# Fitting a minibinder to the helices and strands of a split barrel

Aromatic rings on a protein surface offer a binder something to pack against, but the polar groups beside them complicate the job. Covering a ring releases ordered water, while burying a backbone amide or a charge without a partner carries a cost. A site on the General stress protein FMN-binding split barrel domain-containing protein posed this problem, with two helical tryptophans near strands bearing tyrosine, proline, methionine and arginine.

Target sequence: MTEHNNTQHDNREKLWELIKDVRYTMISHLNDTHEIHSQPMTMLNSEQMNERQNLYFILRNTNDLVKAAETGRGQIGLSFAKPSDGIYVSISAHAQISTDRILIEQLWNPWAENWFEGKDDPTVRVLIAKAVSAEYWNVTDNKVTQLFKALKGGVTGEAGEPHAEHQKVNLQSNIW

Starting 64-residue minibinder: HELTLGELEDAIEEFEREAREAGVDENIIRKVRRTFENAPDQIFEVYAVLPADAERLFRRIILS

Structure prediction before any mutation:
């Protein structure tokens, strides 16, 4: 019986809580000379959208990531980090490029309006990052505070349990 | 590697000069400048939406 795994559901909720507050992510892909290239992009998912394993981005059709996804190099890594909150997330995903008008309209925002010639601009693309798996680390204030206190007060390392949350989340389509 | 706002502004000025010399659309150049002035924490996200000629200069000058 594989009905409901509350632990996996909680990890998915935690994953989304961590990434929804981080402004942008570094997306890594393999370029046409077989090097790993990374670029910053902003996740456009909102609370009104269906929070499945897809992450959405808008980019221009000439961006190298579009070419990569369309020529068989669509395996990508997404790294979200906000060190001030102790948040680090790594997502492995499959890139799909879309020109679906309904999706473009859902994601449309003042930023996109500023950089494109309206929703019908033929250079608009949506990157759909179809998440396969994710890992996250959420270092709490207690752990960070303990480390700073040890460094400032001397070399006394506290024997102790790290107070950090590290989880792996399986995001493939049949894990619901 | 960390940049100050002053160093970022210097890089934006260099981008503007080179982009004008290369014939990049002046409207694009102004949008980059306005993004830096109004929302500097979003300046790096501009890369994904730039047209190709501006993108190449931006990557070399701002993101390097």
């Amino acid at each position: 019986m594989t009905e409901h795994n509350n632990t996996q559901h909680d990890n998915r909720e935690k994953l989304w809580e961590l990434i929804k507050d981080v402004r942008y992510t570094m997306i890594s892909h393999l370029n046409d000379t077989h090097e790993i290239h990374s670029q910053p992009m902003t996740m456009l998912n909102s609370e009104q959208m269906n929070e499945r394993q897809n992450l959405y981005f808008i980019l221009r059709n000439t961006n190298d990531l579009v070419k990569a996804a369309e020529t068989g190099r669509g395996q990508i890594g997404l790294s979200f980090a906000k060190p001030s909150d102790g948040i680090y997330v790594s997502i492995s995903a499959h890139a799909q490029i879309s020109t679906d008008r309904i999706l473009i309209e859902q994601l449309w925002n003042p930023w996109a309006e500023n950089w494109f010639e309206g929703k019908d601009d033929p250079t608009v693309r949506v990157l759909i990052a179809k998440a396969v798996s994710a890992e996250y680390w959420n270092v709490t204030d207690n752990k960070v505070t303990q480390l700073f206190k040890a460094l400032k007060g001397g070399v006394t390392g506290e024997a102790g349990e790290p107070h950090a949350e590290h989880q792996k989340v399986n995001l493939q389509s049949n894990i619901w | 590697h960390e940049l100050t706002l002053g160093e970022l502004e210097d890089a934006i000025e260099e981008f503007e000069r080179e982009a004008r010399e290369a014939g990049v659309d002046e409207n694009i150049i102004r949008k980059v400048r306005r993004t830096f002035e109004n929302a500097p924490d979003q300046i790096f996200e501009v890369y994904a939406v730039l047209p190709a000629d501006a993108e190449r200069l931006f990557r070399r000058i701002i993101l390097s």

All structures here were predicted, and every change in binding was computed from them rather than measured. Each trial mutated the parent, meaning the best design up to that point.

At the start, the binder's third helix made most of the contacts, running from target Tyr24 and Pro40 to Arg60. Its second helix lay against target Trp111 and Trp115.

## The central helix and its flanks

Trial 1 changed binder Lys31 to Leu, Phe44 to Lys and Tyr47 to Phe, and predicted binding was reduced. Lys31, in the second helix, had hydrogen-bonded to the backbone of target Asn114 and rested on Trp115. In the third helix, Phe44 had covered target Pro40 and Tyr47 had met target Gln39. Leucine cannot make that side-chain hydrogen bond, one possible cost, but the variant could not be placed reliably and the three effects could not be separated.

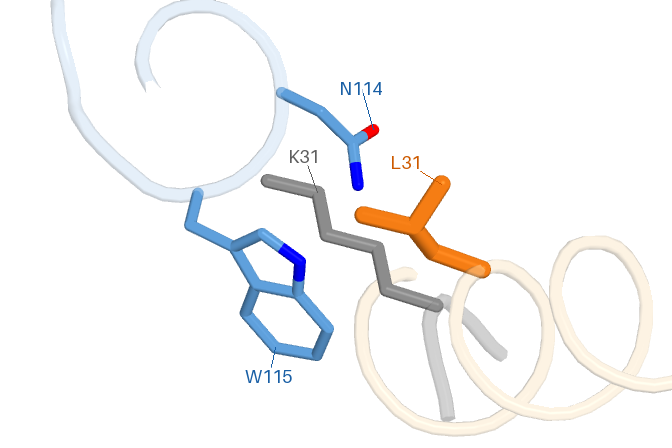
Binder Lys31 to Leu, overlaid on the parent's pose, with the old side chain in gray, the new one in orange, and target Asn114 and Trp115 in blue. Each close-up shows one of several predicted models, with close polar atoms joined by dashes; the discussion ignores those that don't recur across predictions.

In trial 2, binder Val32 to Leu, Tyr47 to Gly and Glu55 to Gln were together expected to hurt binding. Val32 had only grazed target Trp115, as Glu55 in the fourth helix had grazed target Asn63. Glycine removed the ring that lay on target Gln39, and it also tends to loosen helices. Either might have mattered, although no dependable structure of the complex emerged.

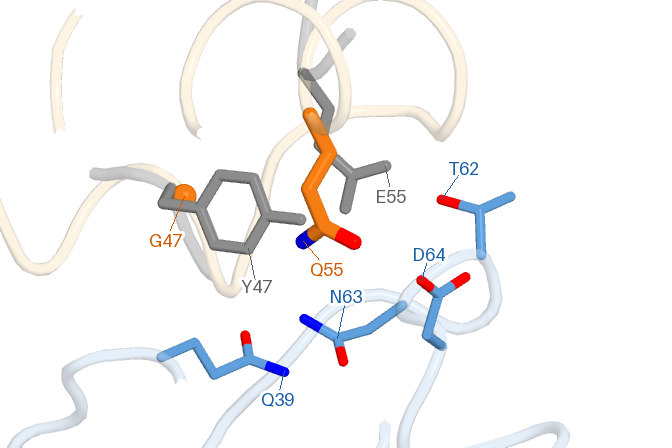
Binder Glu55 to Gln and Tyr47 to Gly, with target Gln39, Thr62, Asn63 and Asp64.

Trial 3 made one binder mutation, Ala48 to Leu, which was predicted to diminish binding. This third-helix alanine had sat against target Met41 while its backbone hydrogen-bonded to the backbone of target Arg60. Such a bond holds the two main chains close, so leucine probably lacked room, though the variant's position was too uncertain to confirm a clash.

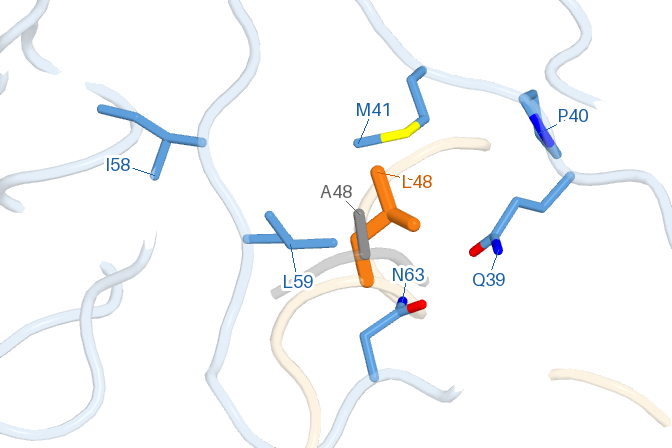
Binder Ala48 to Leu among target residues including Met41, Ile58 and Leu59.

Trial 4 paired binder Phe44 to Pro with Glu45 to Phe, and predicted binding was greatly improved. Pro44 kept the contact with target Pro40. Glu45 had touched target Tyr24 and Trp111 and hydrogen-bonded to Thr42, whereas Phe45 settled against target Tyr24, Pro40 and Met41.

A phenyl ring plausibly suited this largely nonpolar patch better than a carboxylate, which is costly to take out of water. Proline, for its part, is often comfortable in the first turn of a helix. Neither mutation was tested alone, so the credit belonged to the pair, and both passed into the new parent.

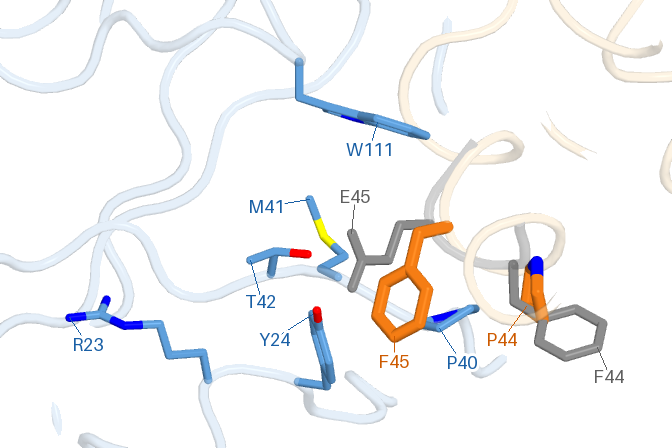
Binder Glu45 to Phe and Phe44 to Pro, with target Tyr24, Pro40, Met41, Thr42 and Trp111.

## Between the tryptophans and the strands

Binder Val46 to Ala and Val49 to Pro, in trial 5, were predicted to diminish binding sharply. Both third-helix valines had leaned on target Trp111 and Trp115. Val49 had also reached target Phe116 and made a backbone hydrogen bond to Arg60. Alanine offers less surface, and proline this late in a helix could distort the backbone. With no trustworthy arrangement of the complex, these remained inferences.

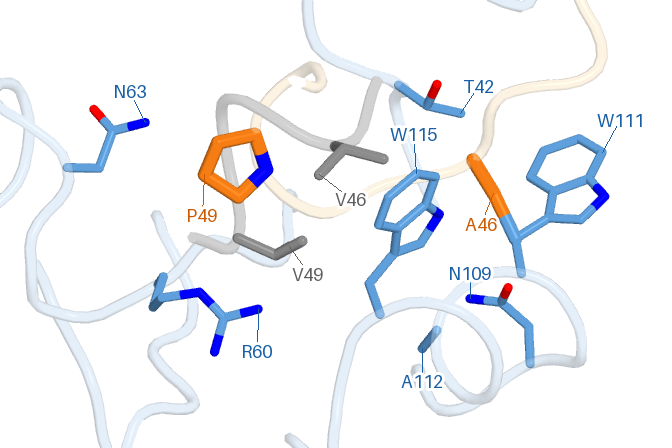
Binder Val49 to Pro and Val46 to Ala near target Arg60, Trp111 and Trp115.

Trial 6 combined binder Phe45 to Tyr with Pro51 to Arg, and predicted binding was much reduced. Tyrosine added a hydroxyl to the ring that had nestled against target Tyr24, Pro40 and Met41. Pro51, in the loop after the third helix, had lightly brushed target Arg60. An unpartnered hydroxyl, repulsion between arginines or a looser loop could each have contributed, but the new contacts could not be established.

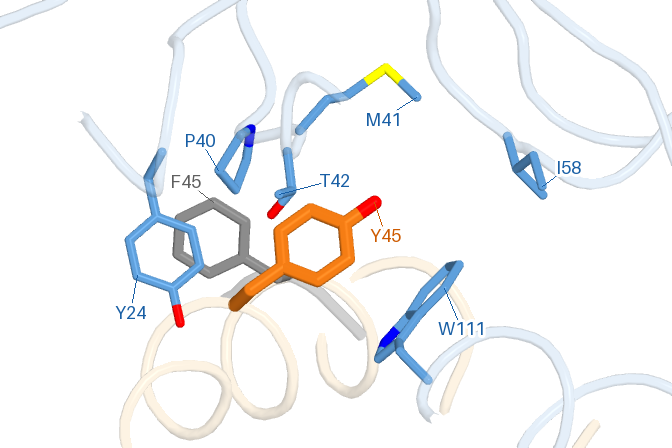
Binder Phe45 to Tyr, with target Tyr24, Pro40, Met41 and Thr42.

Trial 7 changed only binder Val49 to Phe, a mutation expected to hurt binding. The ring kept valine's contacts with target Trp111, Trp115 and Phe116 and added Ile58, while the backbone hydrogen bond to Arg60 survived. Binder Pro51 also came to rest on target Arg60. However, binder Tyr47 lost the hydrogen bond and packing it had with target His37 in the parent. The larger side chain may have shifted the helix, gaining local contact at a greater expense elsewhere.

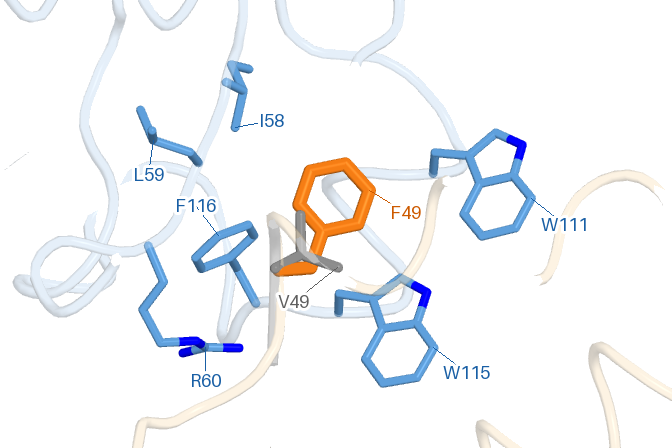
Binder Val49 to Phe beside target Ile58, Arg60, Trp111, Trp115 and Phe116.

With binder Lys31 to Arg, Phe45 to Gln and Ala48 to Phe in trial 8, predicted binding was severely reduced. The mutations altered the hydrogen-bond donor to target Asn114, removed the ring on Tyr24, Pro40 and Met41, and added bulk beside the backbone bond to Arg60. No reliable pose resulted. Crowding at binder position 48 would agree with trial 3, though it need not have been the only cause.

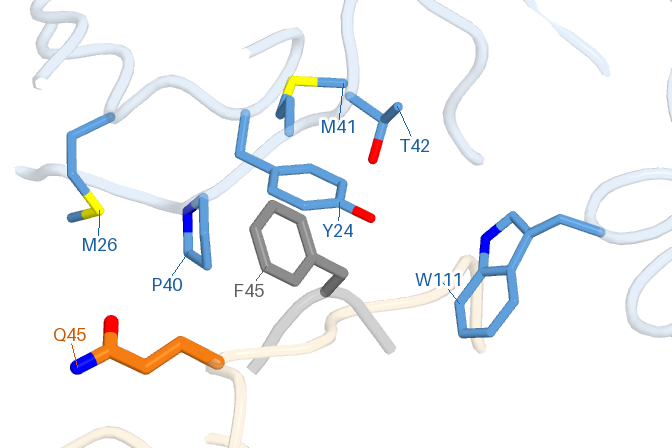
Binder Phe45 to Gln, superimposed on the parent's pose, with target Tyr24, Met26, Pro40 and Met41.

## The loop and the rim

In trial 9, binder Pro51 to Ala alone was predicted to diminish binding greatly. The proline had made only glancing contact with target Arg60, and the variant's placement was uncertain, so contacts did not explain the loss. Proline restricts backbone rotation, and it may have held the loop between the third and fourth helices in a useful shape.

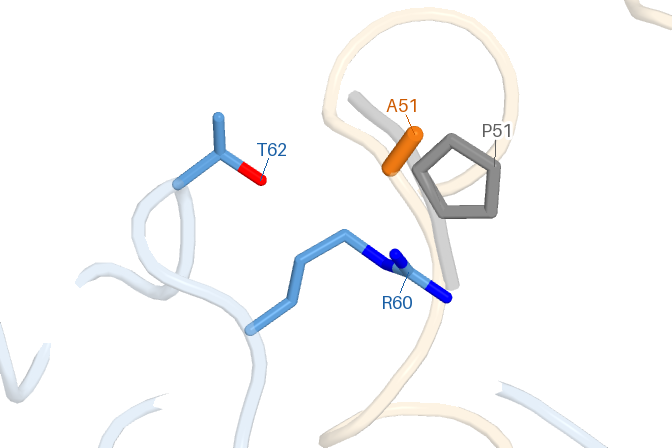
Binder Pro51 to Ala, with target Arg60 and Thr62.

Trial 10 introduced binder Ile28 to Trp and Glu55 to Leu, and predicted binding was reduced. On the second helix, Trp28 lay against target Trp115 as isoleucine had, while Leu55 gave up glutamate's faint contacts with target Thr62 and Asn63. Binder Val32 also lost its packing with target Trp115, and binder Ala52 with target Thr62. The bulky indole may have kept its neighbors from seating closely.

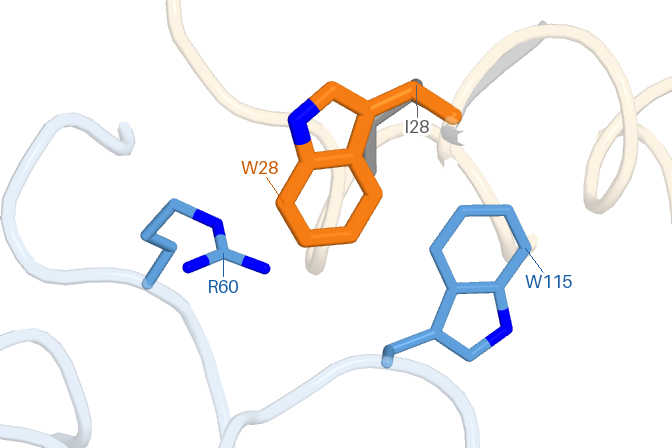
Binder Ile28 to Trp, with target Trp115 and Arg60.

## Along the third helix

Trial 11 took binder Pro44 to Phe and Phe45 to Gln, a combination expected to hurt binding badly. Phe44 still met target Pro40, and Gln45 still met target Tyr24, Pro40 and Met41, so the contact partners alone offered no explanation. A polar amide may have gained less from that patch than a phenyl ring, and losing proline may have altered the start of the helix.

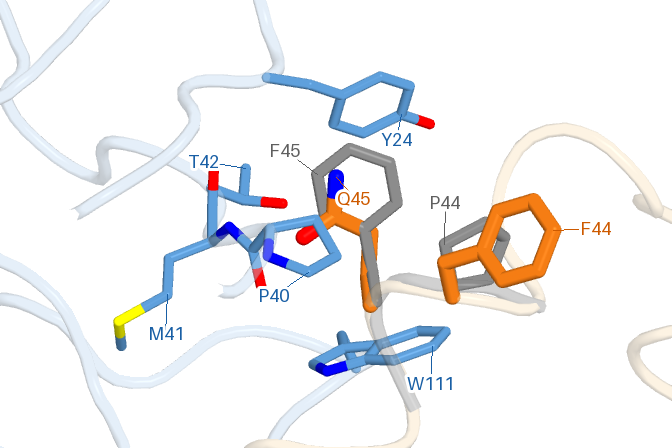
Binder Phe45 to Gln and Pro44 to Phe near target Tyr24, Pro40 and Met41.

For binder Val46 to Ala and Ala48 to Val, in trial 12, predicted binding was strongly reduced. One mutation trimmed the side chain on target Trp111 and Trp115, and the other put a branched group where a methyl had faced target Met41. The complex could not be modelled with confidence, but too little bulk at the first site and too much at the second would fit the earlier trials.

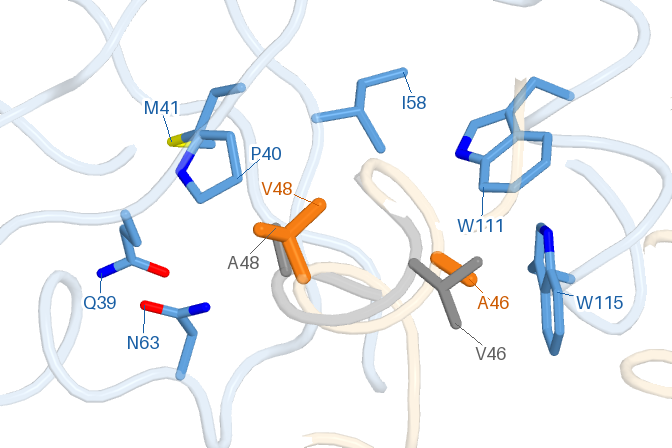
Binder Ala48 to Val and Val46 to Ala, with target Met41, Ile58, Trp111 and Trp115.

Trial 13 changed binder Gln42 to Met, Pro44 to Arg and Leu50 to Tyr, which was predicted to diminish binding steeply. Gln42 had hydrogen-bonded to target Tyr24 and touched Trp111, Pro44 had sat on target Pro40, and Leu50 had reached from the loop to target Trp115. Methionine is a poor substitute for a hydrogen-bonding amide, and the other two replacements added bulk. Without a credible pose, the cause stayed unresolved.

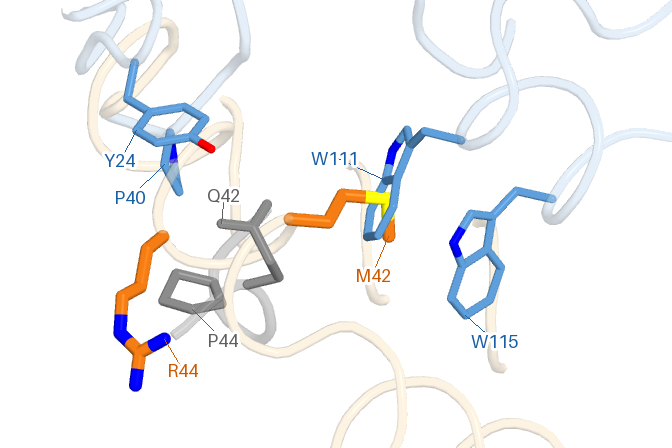
Binder Pro44 to Arg and Gln42 to Met, laid over the parent's pose, with target Tyr24, Pro40, Trp111 and Trp115.

## The polar edge and the aromatic face

In trial 14, binder Glu55 to Tyr and Arg59 to Asn were expected to hurt binding. Tyr55 packed against target Asp64 and hydrogen-bonded to it, where glutamate had only skimmed Thr62 and Asn63. Farther along the fourth helix, Asn59 lost arginine's hydrogen bond and packing with target His37.

The center rearranged too. Binder Phe45 left target Tyr24 and Pro40, while binder Pro44 picked up target Tyr24 and Met41, and binder Ala39 met target Trp111. The new contacts apparently did not repay the lost ones.

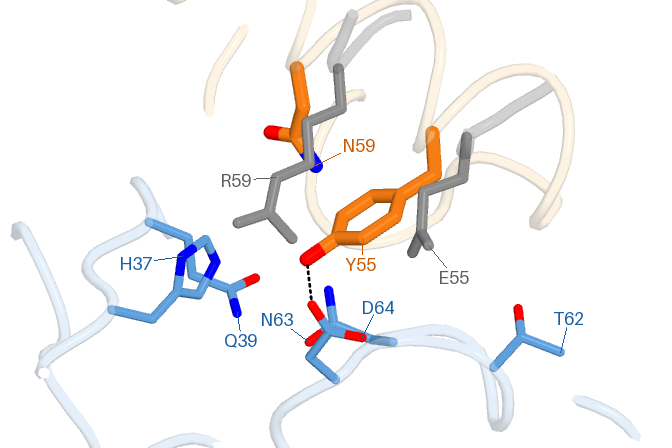
Binder Glu55 to Tyr and Arg59 to Asn, with target His37, Thr62, Asn63 and Asp64.

Trial 15 brought together binder Leu3 to Lys, Gln42 to Lys and Val46 to Ile, and was predicted to boost binding. Position 3, in a loop, had no lasting contact with the target before or after. Lys42 preserved the hydrogen bond to target Tyr24 and the contact with Trp111, and also packed against Tyr24. Ile46 stayed on both target tryptophans, although binder Val49 lost touch with Trp111. Isoleucine's extra carbon or lysine's long chain may have covered the rings better, but neither was isolated. All three mutations entered the new parent.

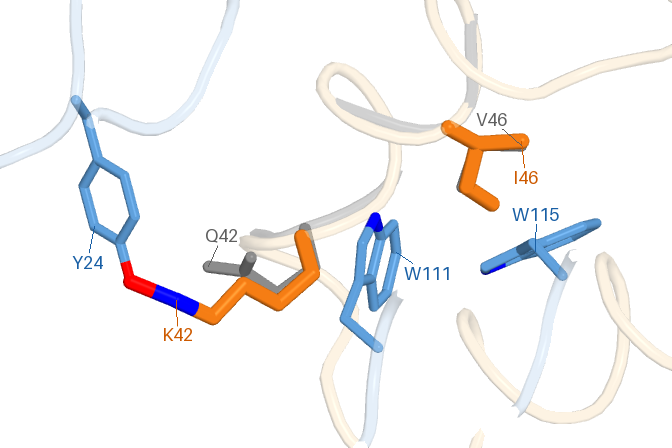
Binder Gln42 to Lys and Val46 to Ile, with target Tyr24, Trp111 and Trp115.

Trial 16 changed binder Glu55 to Ala, and predicted binding was improved. Glutamate had scarcely reached target Thr62 and Asn63, and alanine made no persistent contact, so no new interaction at this position explained the gain. Alanine may have steadied the fourth helix or removed a poorly partnered charge without adding bulk. Glutamine, leucine and tyrosine had also removed that charge, but only alongside other mutations. The alanine was kept.

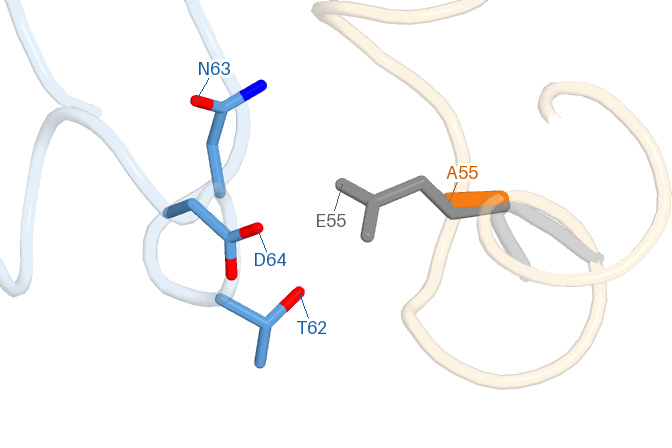
Binder Glu55 to Ala near target Thr62, Asn63 and Asp64.

## The whole interface

The best design came from trial 16, with predicted binding greatly improved over the start. It carried Leu3 to Lys, Gln42 to Lys, Phe44 to Pro, Glu45 to Phe, Val46 to Ile and Glu55 to Ala, and its interface was modelled with confidence.

Final binder sequence: HEKTLGELEDAIEEFEREAREAGVDENIIRKVRRTFENAPDKIPFIYAVLPADAARLFRRIILS

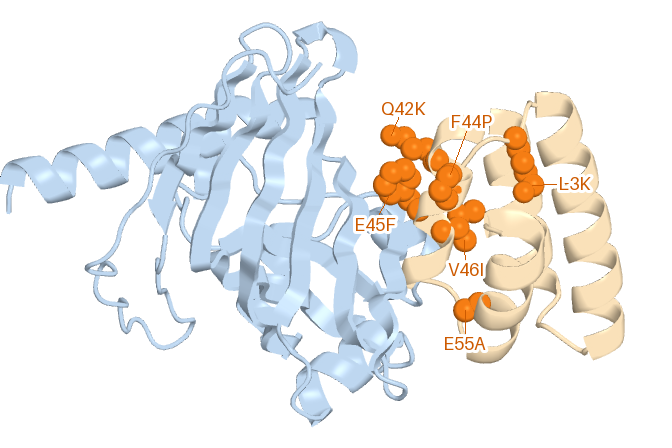
The final complex, with the target in pale blue, the binder in pale orange and the side chains that differ from the start as orange spheres.

The predictions favored a closely fitted, mostly nonpolar third helix. Binder Pro44 and Phe45 together covered the patch formed by target Tyr24, Pro40 and Met41, while Lys42 offered Tyr24 a hydrogen bond. Medium aliphatic side chains at binder positions 46 and 49 suited the cluster of target Trp111, Trp115 and Phe116, and a small alanine at 48 suited the backbone approach to target Arg60. Binder Ile28, Lys31, Val32, Thr35 and Leu50 completed the cover over the tryptophans.

At the edge, the predictions favored proline at binder position 51 and alanine at 55. The clearest things to avoid were leucine at 48, phenylalanine at 49 and trading Pro51 for alanine. Combined mutations also argued, less directly, against polar groups at 45 and a smaller side chain at 46.